Shaping a nanobody against a bacterial DUF86 domain-containing protein

The binder, a nanobody, covers a largely helical surface of a bacterial DUF86 domain-containing protein, where hydrophobic side chains lie among polar and charged ones.

Target sequence: MQIPLNHKTITVRLKDLAESINELEVLAKLSEEDLIKDHHNFALASFYLLRSLEDILSIGAHVLSRLFKVTISEKYNDILPELARSGIIPQEFANRNTKLGSYRNRLVHDYLKITPEEMFNILQTHLVDLKLFGQIINDLINNPSKFNLKIE

Starting nanobody: QVQLVESGGGLVQTGGSLRLSCAASGRVSNLSAMGWFRQAPGKEREFVSSIDIFWMSTFYANSVKGRFTISRDNAKNTVYLQMNSLKAEDTAVYYCAASEYPTAFGGDFNDADYWGQGTQVTVSS

Numbering runs sequentially along each chain, not by an antibody scheme. The site includes two target stretches, His7 to Glu25 and Lys131 to Asn142, met mainly by the binder's CDR2 and CDR3 loops. All structures here are computed, and every binding change reflects a model's assessment of the interface rather than a measurement. Each mutant is made from the running best and compared with it, beginning with the starting nanobody.

1. D52N replaces the binder's Asp52, in CDR2, which hydrogen-bonds to target Asn138. In the model, this seems to hurt binding badly, and no reliable pose emerges. Asparagine keeps the size but loses the charge, suggesting that the carboxylate itself matters.

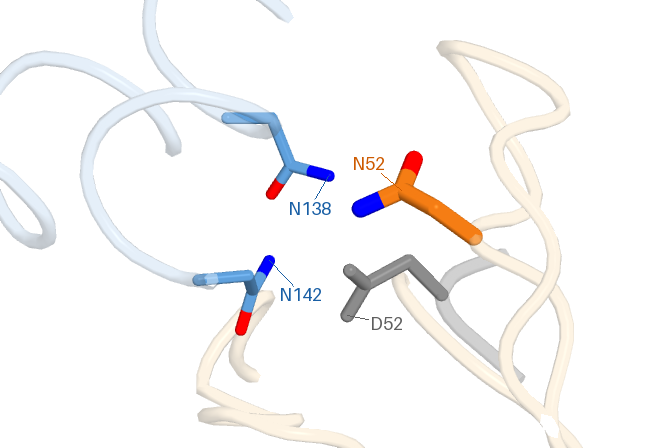
D52N beside target Asn138 and Asn142, with the old side chain gray, the new one orange and target residues blue. Only one of the repeated predictions is pictured each time, with dashes for its possible hydrogen bonds; only those that persist from model to model count as bonds in the text.

2. A104P changes the binder's Ala104, in CDR3, which rests against target His7 and Ile141. The prediction is greatly reduced binding, with no dependable placement. Proline restricts the backbone and removes its amide hydrogen, which may distort the loop.

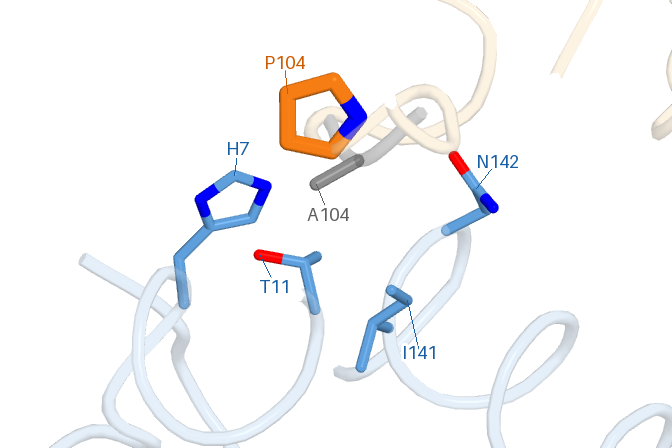
A104P with target His7, Thr11, Ile141 and Asn142.

3. Y101D and A104P alter two CDR3 residues: Tyr101, lying against target Thr11, Val12 and Lys15, and Ala104, against His7 and Ile141. Predicted binding strength shrinks sharply, and the pose is uncertain. A104P was damaging alone, so this mutant says little about Y101D.

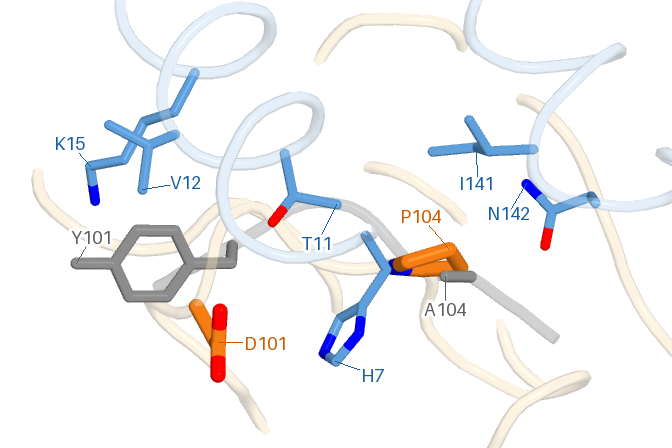
Y101D and A104P laid onto the earlier pose, near target His7, Val12, Lys15 and Ile141.

4. F54W enlarges CDR2's Phe54, which contacts target Ala18, Ile21, Asn22 and Lys131, while A104V enlarges Ala104 beside His7 and Ile141. In silico, the pair looks like a downgrade, and the model cannot place it confidently. Either larger side chain might crowd the interface.

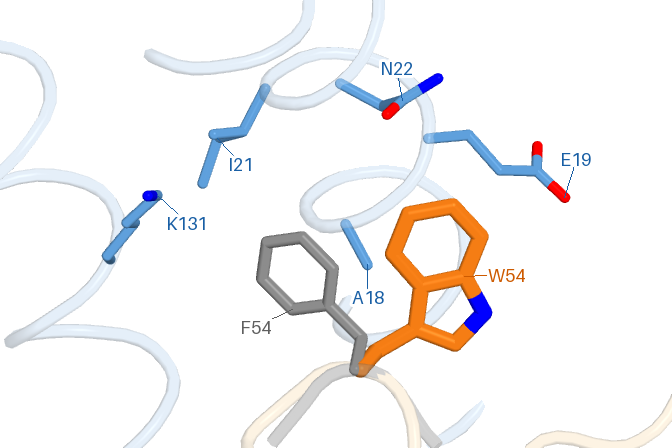
F54W with target Ala18, Ile21, Asn22 and Lys131.

5. S32T changes CDR1's Ser32, which only grazes target Lys15, and D52N again alters the partner of target Asn138. The modelled interaction suffers heavily, leaving no trustworthy pose. D52N alone could account for this, so the effect of threonine remains unknown.

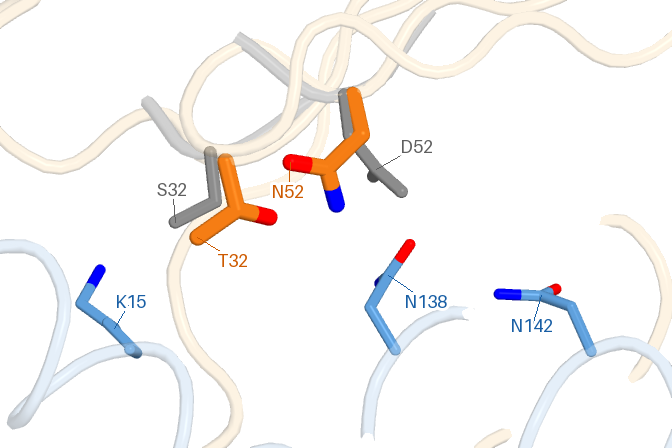
S32T and D52N laid onto the earlier pose, near target Lys15, Asn138 and Asn142.

6. S32Y puts a ring where Ser32 brushes target Lys15. W55Y replaces CDR2's Trp55, which sits among target Leu14, Leu17, Ala18, Ile21, Lys131, Gly134, Gln135 and Asn138. The pair is predicted to help binding greatly and becomes the running best, so both replacements carry forward.

Tyr32 lies against Lys15 and Ala18. Tyr55 gives up Leu17, Ile21 and Lys131 but hydrogen-bonds to the target backbone at Leu14 and Ala18, and through its own backbone to Gln135. Elsewhere, binder Phe59 gains contact with Asn138, binder Asn30 loses its hydrogen bond to Lys15, and binder Ser57 trades its bond to Asn138 for one to Asp139. Broader packing and a well-placed hydroxyl are plausible causes, though neither replacement can be credited separately.

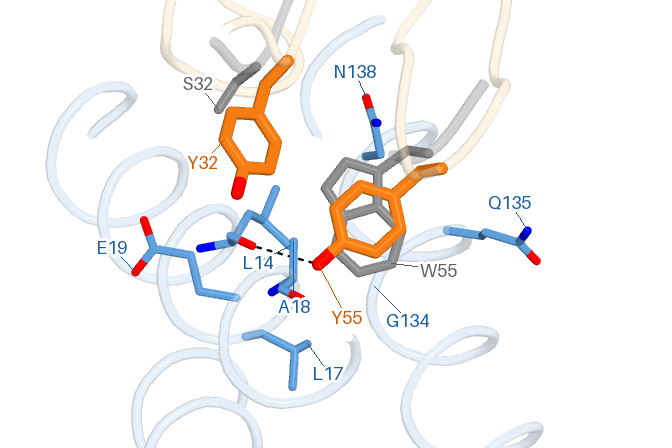
S32Y and W55Y with target Leu14, Ala18, Gly134, Gln135 and Asn138.

7. D52Q and S57R change two CDR2 residues: Asp52, now resting against target Asn138, and Ser57, hydrogen-bonded to target Asp139. The predicted call is much weaker binding, without a reliable pose. Arginine could in principle pair with Asp139, but its bulk or the loss of the binder's aspartate may outweigh that.

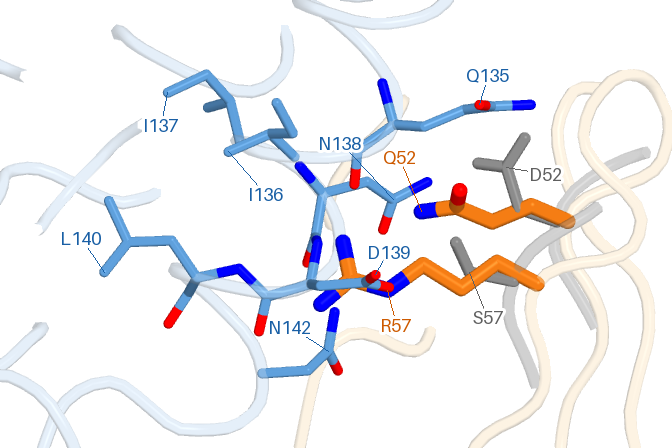
D52Q and S57R laid onto the earlier pose, near target Gln135, Asn138 and Asp139.

8. Y101D, on its own, replaces the binder ring that now covers target Val12 and Lys15. Computed binding strength falls steeply, and no convincing complex forms. Although aspartate complements lysine's charge, this position probably needs a broad surface against the lysine's hydrocarbon stem.

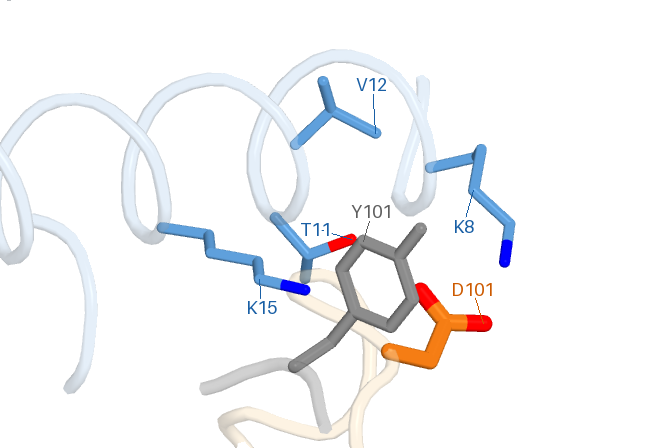
Y101D laid onto the earlier pose, near target Lys8, Thr11, Val12 and Lys15.

9. Y101V shrinks that same binder residue over Val12 and Lys15, while T103Y enlarges CDR3's Thr103, which lightly touches target Thr11, Asn138, Ile141 and Asn142. Checked in silico, this looks like a major downgrade, with the placement unresolved. Lost packing at 101, crowding at 103, or both could be responsible.

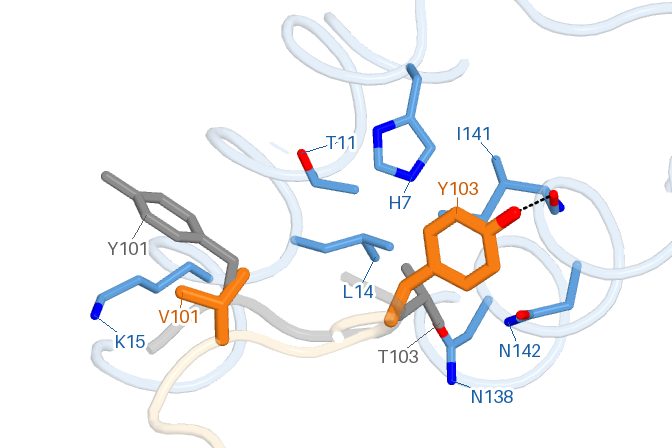
Y101V and T103Y with target Thr11, Lys15, Asn138 and Ile141.

10. P102L replaces CDR3's Pro102, which nestles against target Leu14 and Lys15. The predicted interaction suffers severely, and the model settles on no firm pose. Leucine is also hydrophobic, so proline's compact shape or its hold on the loop is probably what counts.

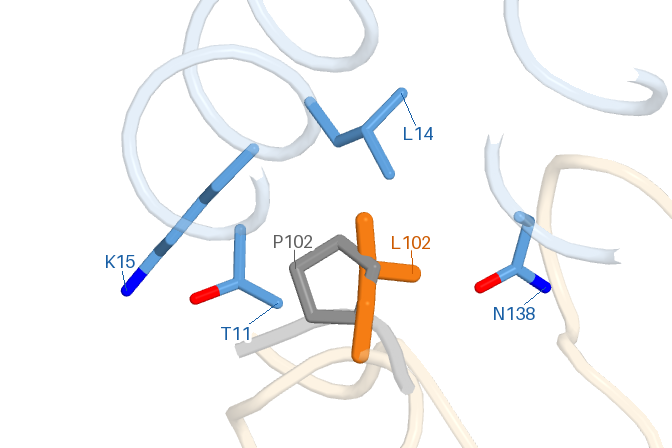
P102L with target Thr11, Leu14, Lys15 and Asn138.

11. S57N lengthens the binder's Ser57, the hydrogen-bond partner of target Asp139. It seems, by prediction, to help binding greatly, and it joins Tyr32 and Tyr55 in the running best.

Asn57 keeps the Asp139 bond, adds one to the backbone of target Gln135, and lies against Gln135 and Asn138. Binder Phe54 gains a backbone hydrogen bond to Lys131, while Asp52 exchanges packing on Asn138 for a hydrogen bond. The short amide likely suits this polar patch because it reaches two partners with little extra bulk.

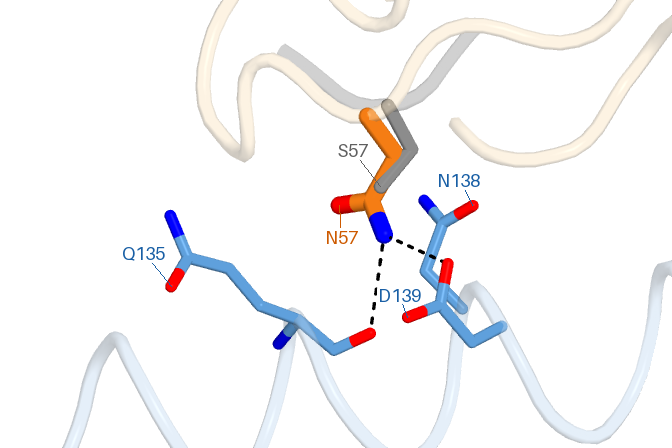
S57N with target Gln135, Asn138 and Asp139.

12. D52E adds one methylene to the binder's Asp52, hydrogen-bonded to target Asn138. The model predicts far weaker binding. The nanobody adopts a different pose, in which Glu52 merely skims target Asn105. Since both asparagine and glutamate fare poorly, the position appears to need aspartate's charge and short reach together.

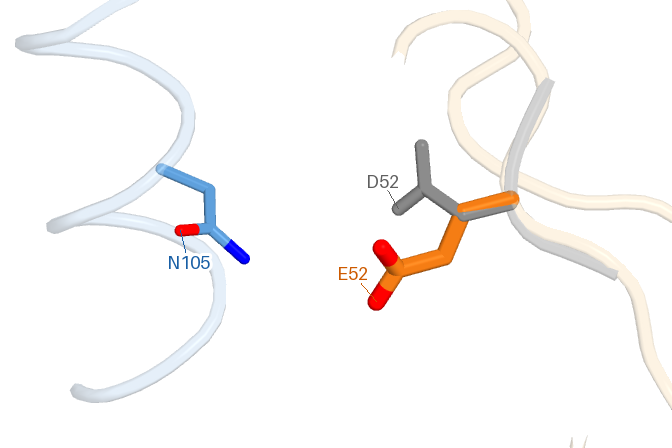
D52E near target Asn105, with the old binder laid onto the new pose.

13. Y55N replaces the binder tyrosine that hydrogen-bonds to target Leu14, Ala18 and Gln135 and also touches Gly134. Y101L replaces the one now resting on target Lys15. Expected binding strength drops a long way, and the pose is unreliable. Asparagine is probably too short to bridge the two target stretches, and leucine lacks a flat face, but their effects cannot be separated.

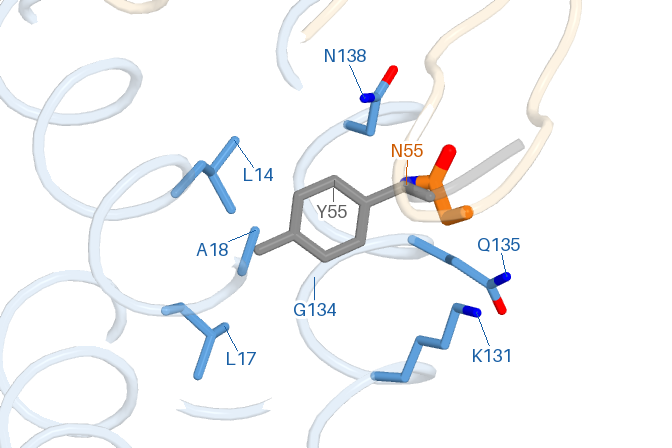
Y55N laid onto the earlier pose, near target Leu14, Ala18, Gly134 and Gln135.

14. D52I and Y101V put branched hydrophobic residues in place of Asp52, bonded to target Asn138, and Tyr101, against target Lys15. The computation marks a severe downgrade and offers no credible pose. Isoleucine's side chain cannot hydrogen-bond and valine covers less than a ring, so either could explain it.

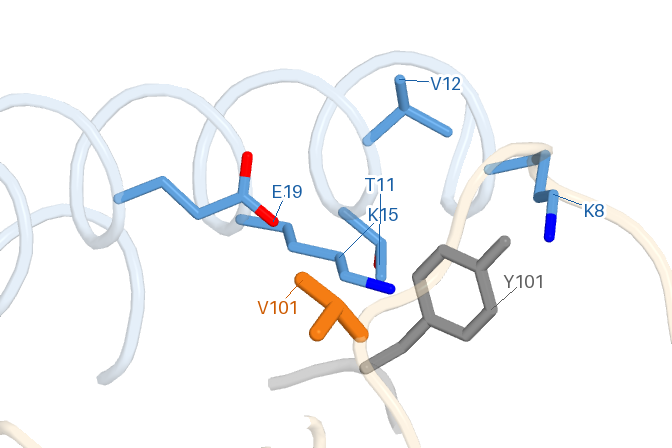
Y101V laid onto the earlier pose, near target Thr11, Val12, Lys15 and Glu19.

15. F109L changes CDR3's Phe109, which contacts target His7 and the terminal loop residues Ile151 and Glu152. The modelled interaction suffers greatly, with no secure placement. Hydrophobicity alone seems insufficient: the ring may be needed to span these residues or to support CDR3.

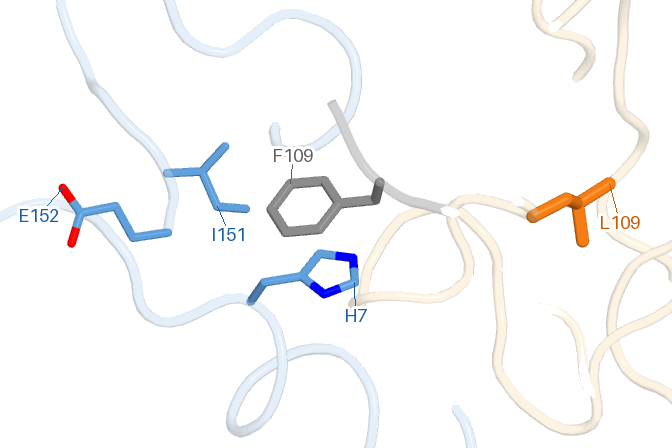
F109L laid onto the earlier pose, near target His7, Ile151 and Glu152.

16. P102E puts an acid in place of the binder's Pro102, against target Leu14 and Lys15. This is predicted to hurt binding badly, and the pose remains in doubt. Any attraction to Lys15 apparently fails to compensate. As with leucine, losing the rigid, compact ring is the likely problem.

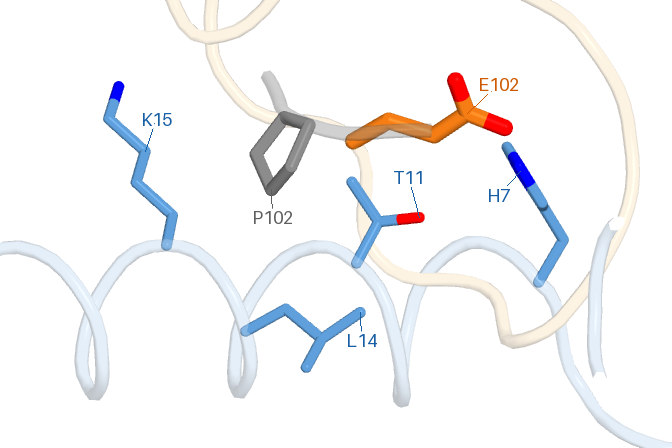
P102E laid onto the earlier pose, near target His7, Thr11, Leu14 and Lys15.

17. F54V shortens the binder's Phe54, which lies against target Ala18, Ile21, Asn22 and Lys131 and bonds to Lys131 through its backbone. The predicted call is much reduced binding. The pose shifts, and Val54 reaches only Ala18. Binder Asn57 loses its Gln135 packing and Asp139 bond, and binder Thr103 loses a backbone bond to His7. The phenyl ring thus appears to help seat the whole nanobody.

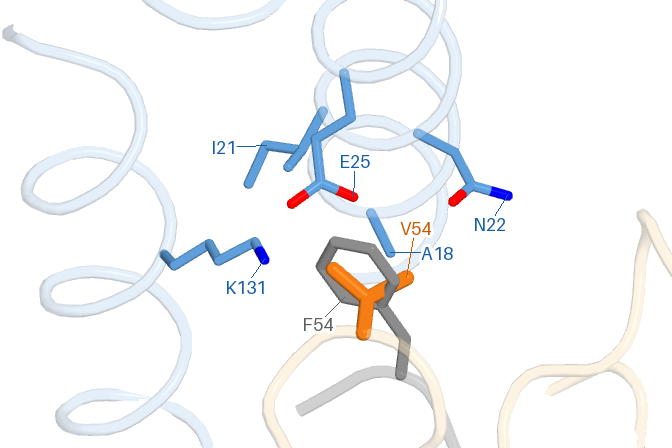
F54V with target Ala18, Ile21, Asn22, Glu25 and Lys131.

The best design overall is mutant 11, carrying S32Y, W55Y and S57N. Its modelled interface is confident, and it is predicted to bind far better than the starting nanobody.

Final nanobody: QVQLVESGGGLVQTGGSLRLSCAASGRVSNLYAMGWFRQAPGKEREFVSSIDIFYMNTFYANSVKGRFTISRDNAKNTVYLQMNSLKAEDTAVYYCAASEYPTAFGGDFNDADYWGQGTQVTVSS

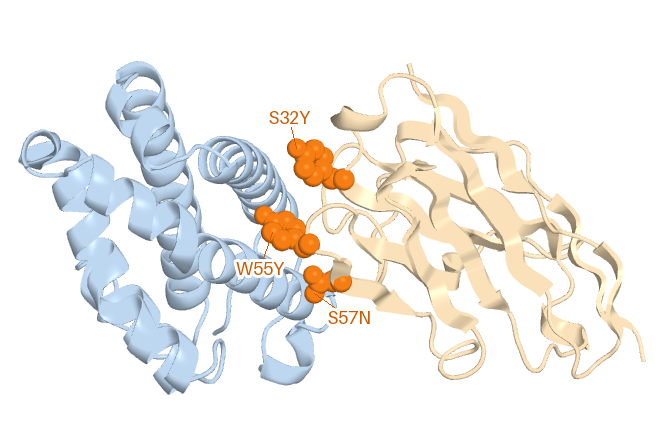
The final complex, with the target pale blue, the binder pale orange and the changed side chains as orange spheres.

For this target, the predictions favor aromatic rings along the helix bearing Lys15 and Ala18: binder Phe54 across Ala18 to Asn22, Tyr101 on Lys15, and the jointly introduced Tyr32 and Tyr55, the latter hydrogen-bonding to the target backbone. Against the polar patch of Gln135, Asn138 and Asp139, they favor short hydrogen-bonding side chains, specifically binder Asp52 and Asn57. In CDR3, they favor keeping Pro102 against target Leu14 and Lys15, and Phe109 against His7, Ile151 and Glu152.

The predictions argue against even conservative replacements of Asp52, against trading the rings at 54 or 109 for smaller aliphatic groups, and against proline at 104. They also disfavor acids at 101 or 102, despite the nearby lysine. Bulkier residues at 54, 57 and 103, and valine at 104, appear only in unfavorable pairs, so the evidence against them is weaker.